Nanobody replacements at the surface of a GIY-YIG domain

The binder covers a surface of its target, a GIY-YIG domain-containing protein, made up of a beta strand and the side of a nearby helix. The strand offers backbone groups for hydrogen bonding, and the helix offers both acidic and nonpolar side chains. Every structure and every statement about binding here is an in silico prediction, with nothing measured in the laboratory.

Target sequence: MRNKRDTYVYELFDSRKIVYIGITDDLERREQEHLGEGKKFTSIRTMSPKLTKESALEREDERISQYQKGHNGRTPKYNKK

Starting nanobody: QVQLVETGGGLVQAGGSLRLSCAASGNISNIIETGWFRQAPGKQRELVAAITSDGEIKYADSVKGRFTISRDNTKGSVYLQMNSLKPEDTAVYYCAASVKGRGNLLVRYWGRGTQVTVSS

Predicted starting complex, target first:
Amino acid sequence: MRNKRDTYVYELFDSRKIVYIGITDDLERREQEHLGEGKKFTSIRTMSPKLTKESALEREDERISQYQKGHNGRTPKYNKK
Amino acid sequence: QVQLVETGGGLVQAGGSLRLSCAASGNISNIIETGWFRQAPGKQRELVAAITSDGEIKYADSVKGRFTISRDNTKGSVYLQMNSLKPEDTAVYYCAASVKGRGNLLVRYWGRGTQVTVSS
Repeated sequence: MRNKRDTYVYELFDSRKIVYIGITDDLERREQEHLGEGKKFTSIRTMSPKLTKESALEREDERISQYQKGHNGRTPKYNKK
Repeated sequence: QVQLVETGGGLVQAGGSLRLSCAASGNISNIIETGWFRQAPGKQRELVAAITSDGEIKYADSVKGRFTISRDNTKGSVYLQMNSLKPEDTAVYYCAASVKGRGNLLVRYWGRGTQVTVSS
């Protein structure tokens, strides 16, 4: 299963602001979890085609690092530090 | 970006009717599906009804025969006619729109919601 391409990199937005960067193999379930946790967002968007989990993790790290470069090292609002 | 605004919620007696409207604005030409979801206190948000750009319609079993979804293709507005309302229909109702972008990218937008309260 490690070579299966079933994983999206995705982001949650509050209007035009990124509030979460993550990966998932089930976008609808993950969105439900975020809503159930009380996160405030106006959209969810995939930021990649389906990738292997390993590739998605690498791209997730790259996306978080890119965000941090533009935000004094801070992660998005709902990501853990 | 797509913005969604729900209207038409309110307080109604059991057996009554309400009509919800979802107005979409922004880059609406790429919407492939618009739907209504609802969330009661302490419950997960659930699909109520959806309509695709091709006109395919889906309903949750709990609302079949009582609720009707429709779309005004000219305005891009989507409506939910709710008849024979029951107290268990009480929830915040959300409009959602799905967009398919280049490279199989998927986007879903949410409105702020409108409260529907059905009293016995």

Residues are numbered consecutively along each chain, without an antibody numbering scheme. In the starting model, the nanobody's third hypervariable loop, CDR3, runs along the target strand. Binder residues Leu106, Arg108 and Trp110 pair through their backbones with target Thr46, Ile44 and Thr42, respectively. From the framework, Trp110 also meets target Glu31, and the binder's Arg45 contacts target Gln32 and Leu35. The target has an Arg45 of its own, in the strand. All the replacements below are in CDR3.

1. The first mutant has valine in place of Arg108, which forms salt bridges with target Glu28 and Glu31 and a backbone hydrogen bond with Ile44. Predicted affinity falls sharply, and the starting design is retained. No reliable binding pose emerges. A short, uncharged side chain cannot pair with the glutamates, which probably explains the loss.

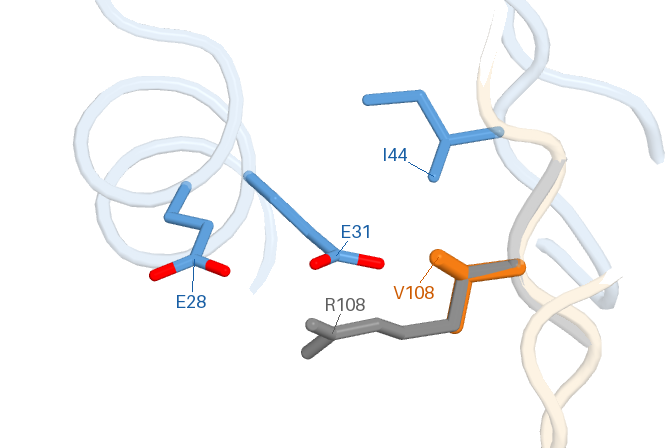
Valine in place of Arg108, overlaid on the earlier pose near target Glu28, Glu31 and Ile44, with the old side chain gray, the new one orange and target residues blue. In every panel, a dashed line is a polar contact in that particular model; some don't hold up in repeat predictions, and the text doesn't count them.

2. This mutant combines aspartate in place of Val107 with leucine in place of Tyr109. The valine rests against target Arg45, while the tyrosine lies on Ser43 and hydrogen-bonds to that same arginine. It ranks far worse than the starting design, and the model cannot place it with confidence. Leucine lacks the tyrosine's ring and hydroxyl, but the blame cannot be divided between the replacements.

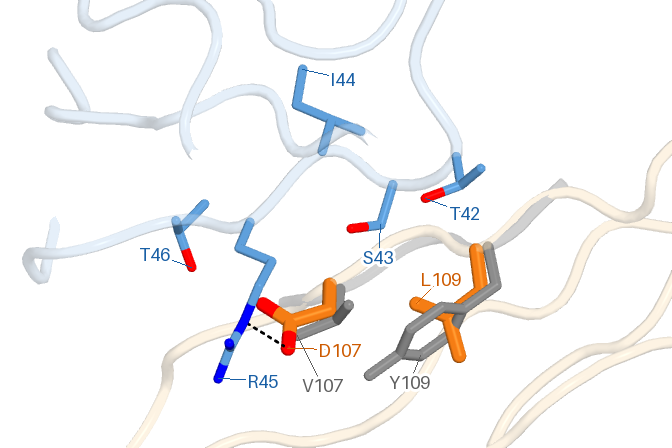
Aspartate at 107 and leucine at 109, beside the target strand from Thr42 to Thr46.

3. Arginine in place of Tyr109 alters the side chain that contacts target Ser43 and Arg45. The result is a large fall in predicted affinity, so tyrosine stays. The complex has no dependable structure. Losing the flat ring may be enough to account for this, and a positive charge beside target Arg45 could add repulsion.

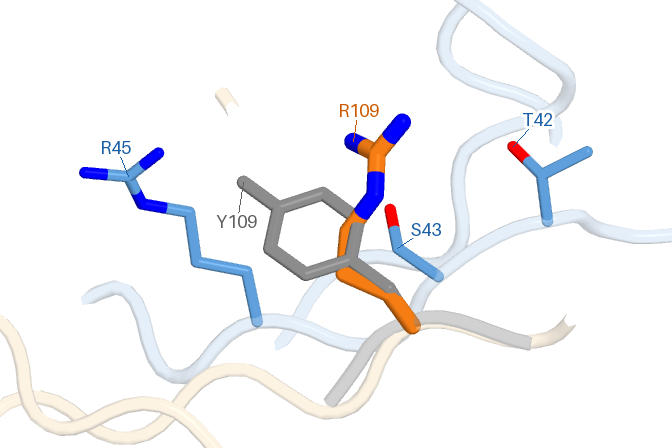
Arginine in place of Tyr109, with target Thr42, Ser43 and Arg45.

4. Histidine is introduced in place of both Asn104, which only grazes target Thr46, and Arg108, the partner of Glu28 and Glu31. The mutant ranks far below the starting design and is set aside. Its position on the target is uncertain. Histidine is shorter than arginine and mostly neutral at physiological pH, so lost salt bridges are a plausible cause, although the change at 104 may contribute.

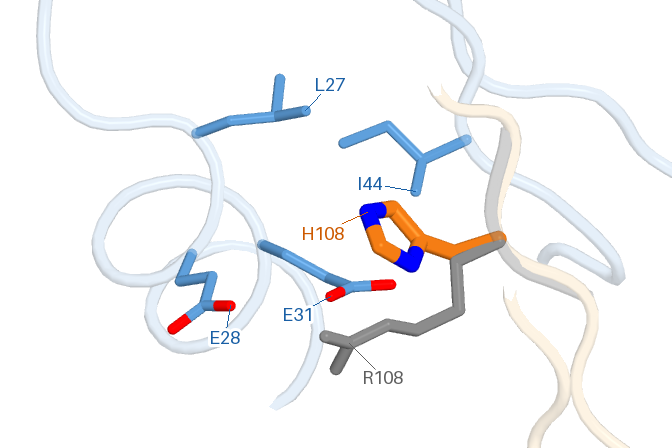
Histidine in place of Arg108, overlaid on the earlier pose near target Leu27, Glu28, Glu31 and Ile44.

5. Glycine in place of Asn104 removes a side chain at the fringe of the interface, near target Thr46. Predicted affinity rises, and this mutant becomes the best design so far. Gly104 makes no persistent contact with the target, so direct contacts do not explain the gain. Glycine allows backbone angles that other residues disfavor and may help the loop settle. In this design, binder Leu106 lies against target Leu27.

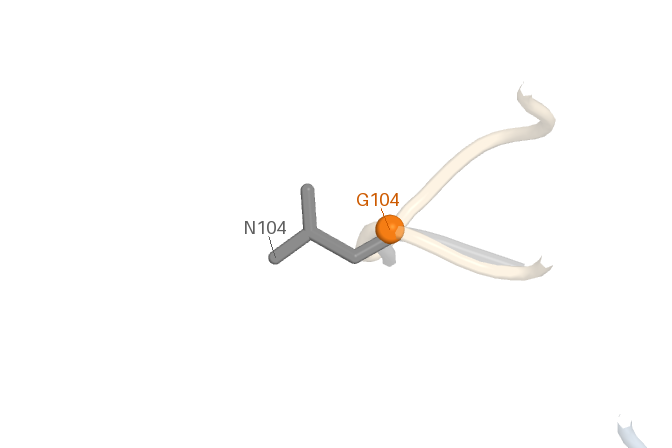
Glycine in place of Asn104, with no target residue near enough to be shown.

6. On the Gly104 background come glycine in place of Leu105 and isoleucine in place of Tyr109. The old residues now lie against target Ser48 and Ser43, respectively. The combination ranks far worse and is dropped. Gly105 only brushes Thr46, Ile109 still meets Ser43, and binder Arg108 gains packing on Ile44. Both new residues are smaller, so reduced coverage of the target may be responsible, but their effects are not separated.

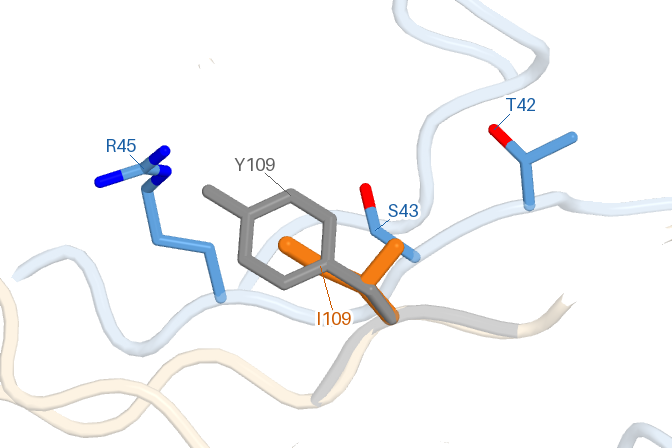
Isoleucine in place of Tyr109, with target Thr42, Ser43 and Arg45.

7. The next mutant carries tyrosine in place of Arg108 and threonine in place of Tyr109, changing the residues that engage the target's helix glutamates and Ser43. Predicted affinity falls far below that of the best design so far, which stands. The model finds no convincing pose. The loss of the positive charge at 108, the ring at 109, or both could be the reason.

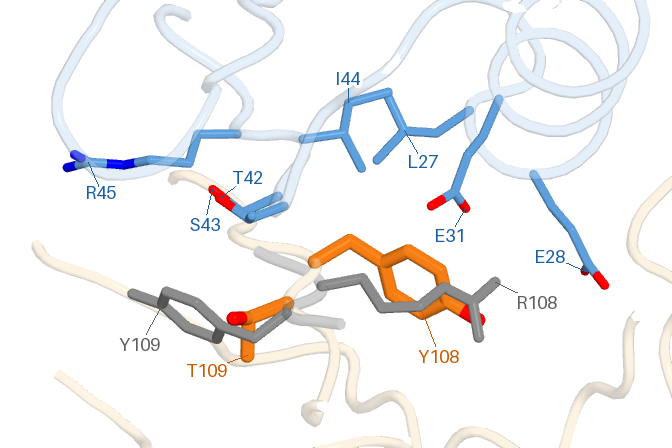
Tyrosine at 108 and threonine at 109, with target Leu27, Glu28, Glu31 and Thr42 through Arg45.

8. Valine in place of Leu105, which touches target Ser48, is paired with leucine in place of Arg108, which holds Glu28, Glu31 and the Ile44 backbone. This mutant ranks much worse and is not kept. It docks differently: Val105 lies on target Phe41 and Ser43, while Leu108 rests on Arg45 and makes backbone hydrogen bonds with Ile44 and Thr46. The shift suggests that the salt bridges normally help fix the loop's alignment along the strand, though Val105 may also play a part.

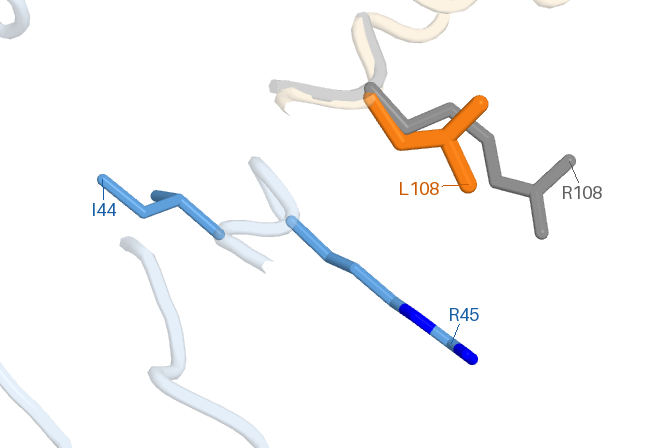
Leucine in place of Arg108 near target Ile44 and Arg45, with the earlier binder superimposed on the mutant's pose.

9. Tyrosine in place of Val107 puts an aromatic ring where a compact side chain meets target Arg45. Predicted affinity falls steeply, and valine is retained. No trustworthy pose is obtained. Aromatic rings often stack well on arginine, but there may be too little room for one at this point in the paired strands.

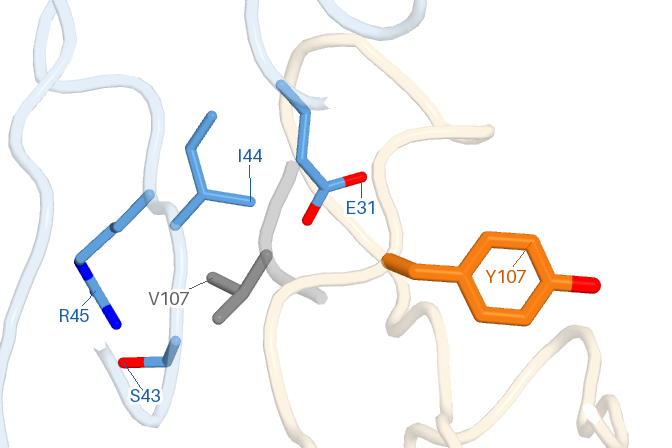
Tyrosine in place of Val107, overlaid on the earlier pose near target Glu31, Ser43, Ile44 and Arg45.

10. With glycine in place of Arg108, the side chain that reaches target Glu28 and Glu31 is removed altogether. The mutant ranks far worse, leaving the best design so far unchanged. Again the docking is uncertain. Glycine, like valine, could still form the backbone bond to Ile44, so these results together point to the importance of the arginine side chain.

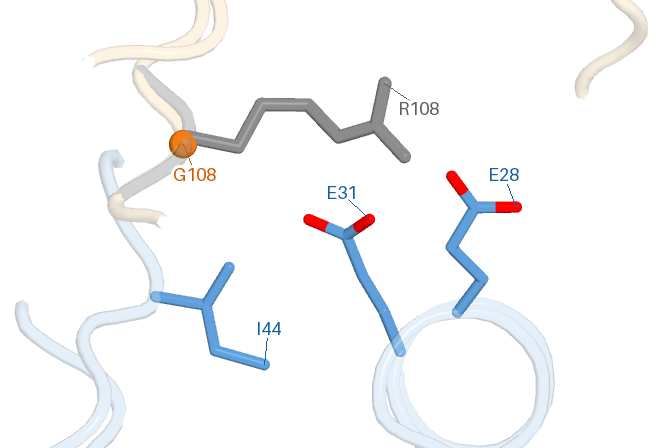
Glycine in place of Arg108, overlaid on the earlier pose near target Glu28, Glu31 and Ile44.

11. Here glutamine stands in place of Leu106 and methionine in place of Val107. The leucine contacts target Leu27 and hydrogen-bonds through its backbone to Thr46, and the valine contacts target Arg45. A steep fall in predicted affinity rules the pair out. The model gives no firm placement. A polar amide may suit Leu27 poorly, or methionine may be too long for position 107.

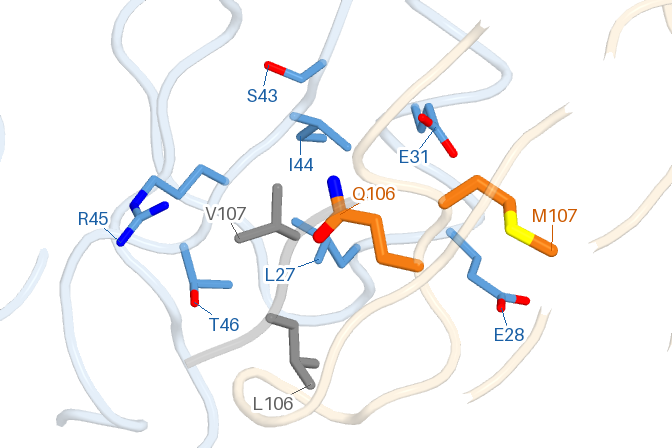
Glutamine at 106 and methionine at 107, overlaid on the earlier pose near target Leu27, Glu28, Glu31 and Ser43 through Thr46.

12. Arginine in place of Leu105 and isoleucine in place of Val107 change the contacts with target Ser48 and Arg45, respectively. Predicted affinity is essentially unchanged, and the Gly104 design remains the best so far. Arg105 makes only a glancing contact with Thr46, while Ile107 lies on target Arg45 as valine does. Unless the effects cancel, the leucine's contact with Ser48 is dispensable and position 107 tolerates a modest enlargement.

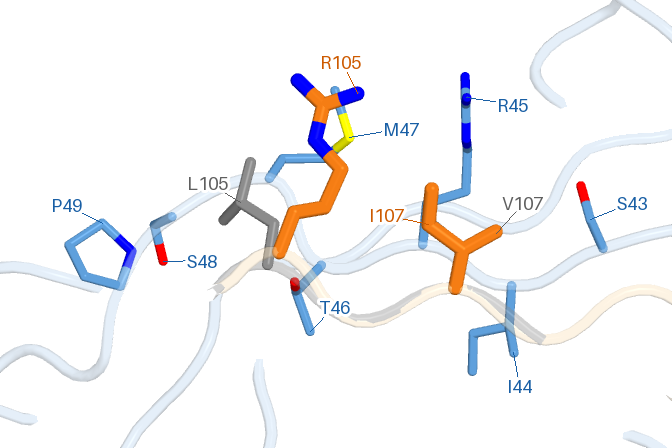
Arginine at 105 and isoleucine at 107, alongside target Ser43 through Pro49.

13. Valine in place of Leu106 shortens the residue that touches target Leu27 and bonds to Thr46. It ranks far worse, so leucine stays. Yet Val106 keeps both the Leu27 contact and the hydrogen bonds to Thr46, leaving the fall unexplained by contacts. Branching close to the backbone may give a poorer fit, even between residues as similar as these.

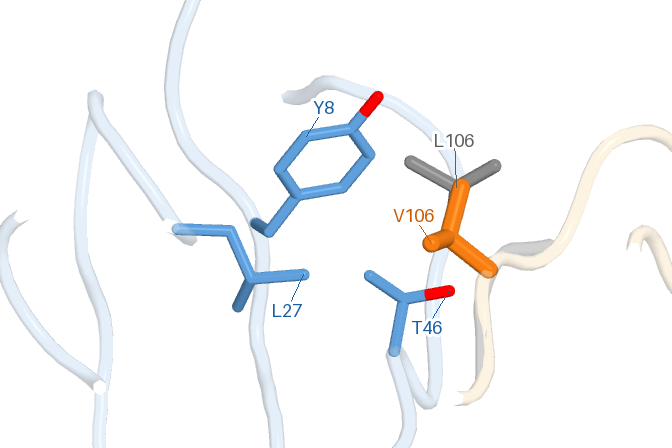
Valine in place of Leu106, with target Tyr8, Leu27 and Thr46.

14. This mutant has tyrosine in place of Gly103, which has no lasting target contact, and glycine in place of Leu105, which touches Ser48. Predicted affinity rises, and both replacements join Gly104 in the best design so far. Tyr103 spreads over target Met47, Ser48 and Pro49. Gly105 lightly touches Tyr8 and Thr46, and the Gly104 backbone gains a hydrogen bond to Tyr8. The ring probably buries additional surface, while the glycine may give it room. Neither is tested alone.

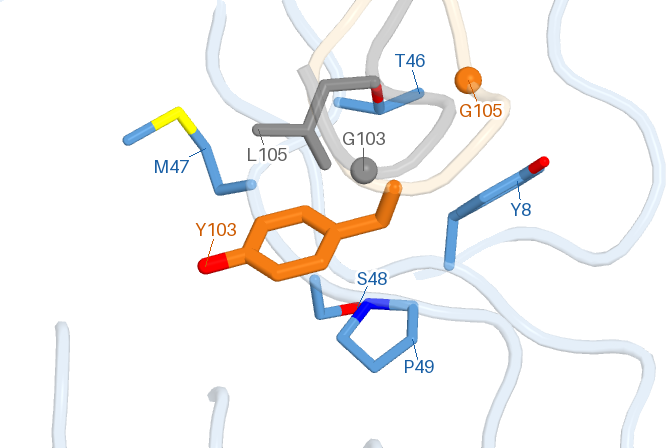
Tyrosine at 103 and glycine at 105, with target Tyr8 and Thr46 through Pro49.

15. Glutamate in place of Tyr103 is combined with threonine in place of Gly104. The tyrosine covers target Met47, Ser48 and Pro49, and the glycine bonds to Tyr8. The mutant ranks far below its parent, which is retained. Thr104 preserves the backbone bond, but Glu103 reaches only Pro49. A carboxylate is likely a poor cover for this largely nonpolar patch, and threonine may also restrict the loop.

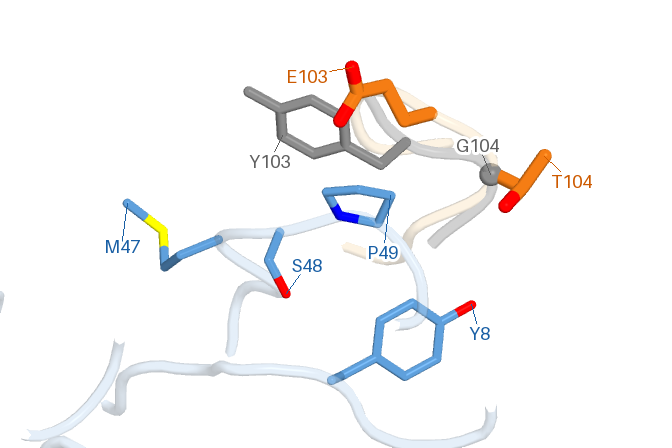
Glutamate at 103 and threonine at 104, with target Tyr8, Met47, Ser48 and Pro49.

16. Valine is placed at two sites, in place of Tyr103 and of Tyr109. The former covers target Met47 through Pro49, and the latter, in this background, touches Ser43 and hydrogen-bonds to target Arg45. Predicted affinity falls a long way, and both tyrosines stay. Val103 has no stable contact, and Val109 only skims Thr42 and Ser43. Binder Arg108 gains packing on Glu31 and Ile44, but the contacts of Gly104 with Tyr8 and of Leu106 with Leu27 disappear. Valine seems too short to substitute for the ring at one or both sites.

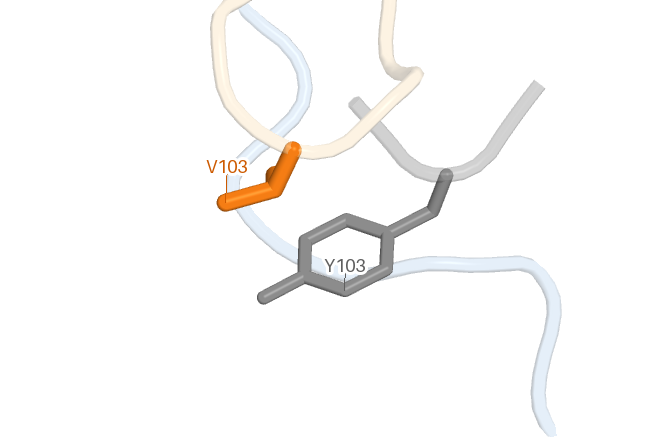
Valine in place of Tyr103, with the earlier binder superimposed on the mutant's pose and no target residue close enough to be shown.

17. Proline in place of Leu106 is combined with aspartate in place of Val107. The leucine contacts target Leu27 and bonds to Thr46, and the valine rests on target Arg45. The mutant ranks better, and both replacements are kept. Pro106 lies against Tyr8 and Leu27 but loses the bonds to Thr46, as might be expected of a residue without a backbone NH. Asp107 now hydrogen-bonds to Thr46, including its backbone, and lies against target Arg45. Binder Gln1 gains a hydrogen bond to that arginine, while Tyr109 loses its own, and the Gly104 bond to Tyr8 goes too. Proline may stiffen the loop while aspartate takes over the bonding to Thr46. The poor result with Asp107 in mutant 2 may therefore reflect the accompanying Leu109 or the different loop background.

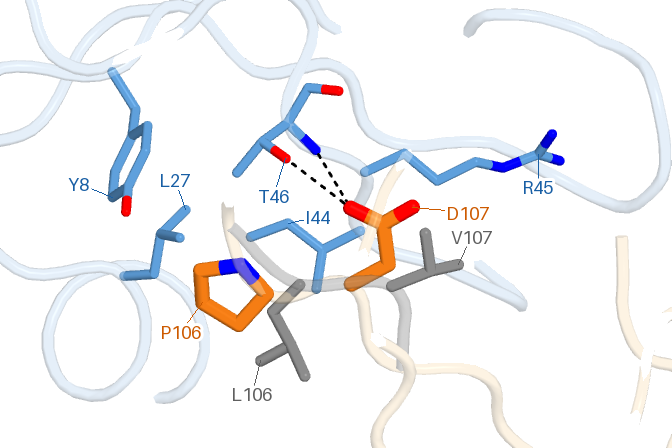
Proline at 106 and aspartate at 107, with target Tyr8, Leu27, Ile44, Arg45 and Thr46.

The best design overall is mutant 17, which differs from the start by Tyr103, Gly104, Gly105, Pro106 and Asp107. Its predicted affinity is far higher than the starting design's, and its interface is modelled with confidence.

Final nanobody: QVQLVETGGGLVQAGGSLRLSCAASGNISNIIETGWFRQAPGKQRELVAAITSDGEIKYADSVKGRFTISRDNTKGSVYLQMNSLKPEDTAVYYCAASVKGRYGGPDRYWGRGTQVTVSS

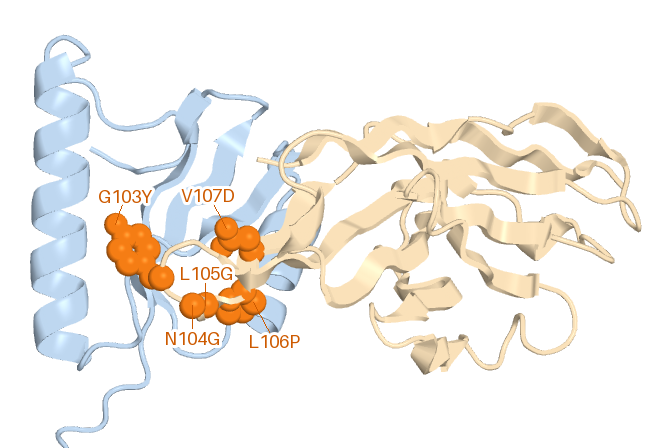
The whole final complex, with the target pale blue, the binder pale orange and the side chains that differ from the start as orange spheres.

Against this target, the predictions favor a binder that pairs its backbone with Thr42 and Ile44 and presents a long, positive side chain to Glu31. Arg108 supplies that charge, and every mutant lacking it ranks far worse. The same holds for Tyr109, which covers target Ser43 and Arg45, although only its arginine replacement is tested alone. Binder Trp110, against Glu31 and Thr42, and binder Arg45, against Leu35, also carry the interface but are never varied.

Earlier in the loop, the predictions favor an aromatic ring at 103 over target Met47 through Pro49, followed by glycines at 104 and 105. Position 106 suits leucine against Leu27, or proline when accompanied by Asp107, and 107 suits a compact side chain beside target Arg45. They argue against uncharged residues at 108, arginine at 109, tyrosine at 107 and valine at 106 and, less directly, against small or acidic substitutes for the ring at 103.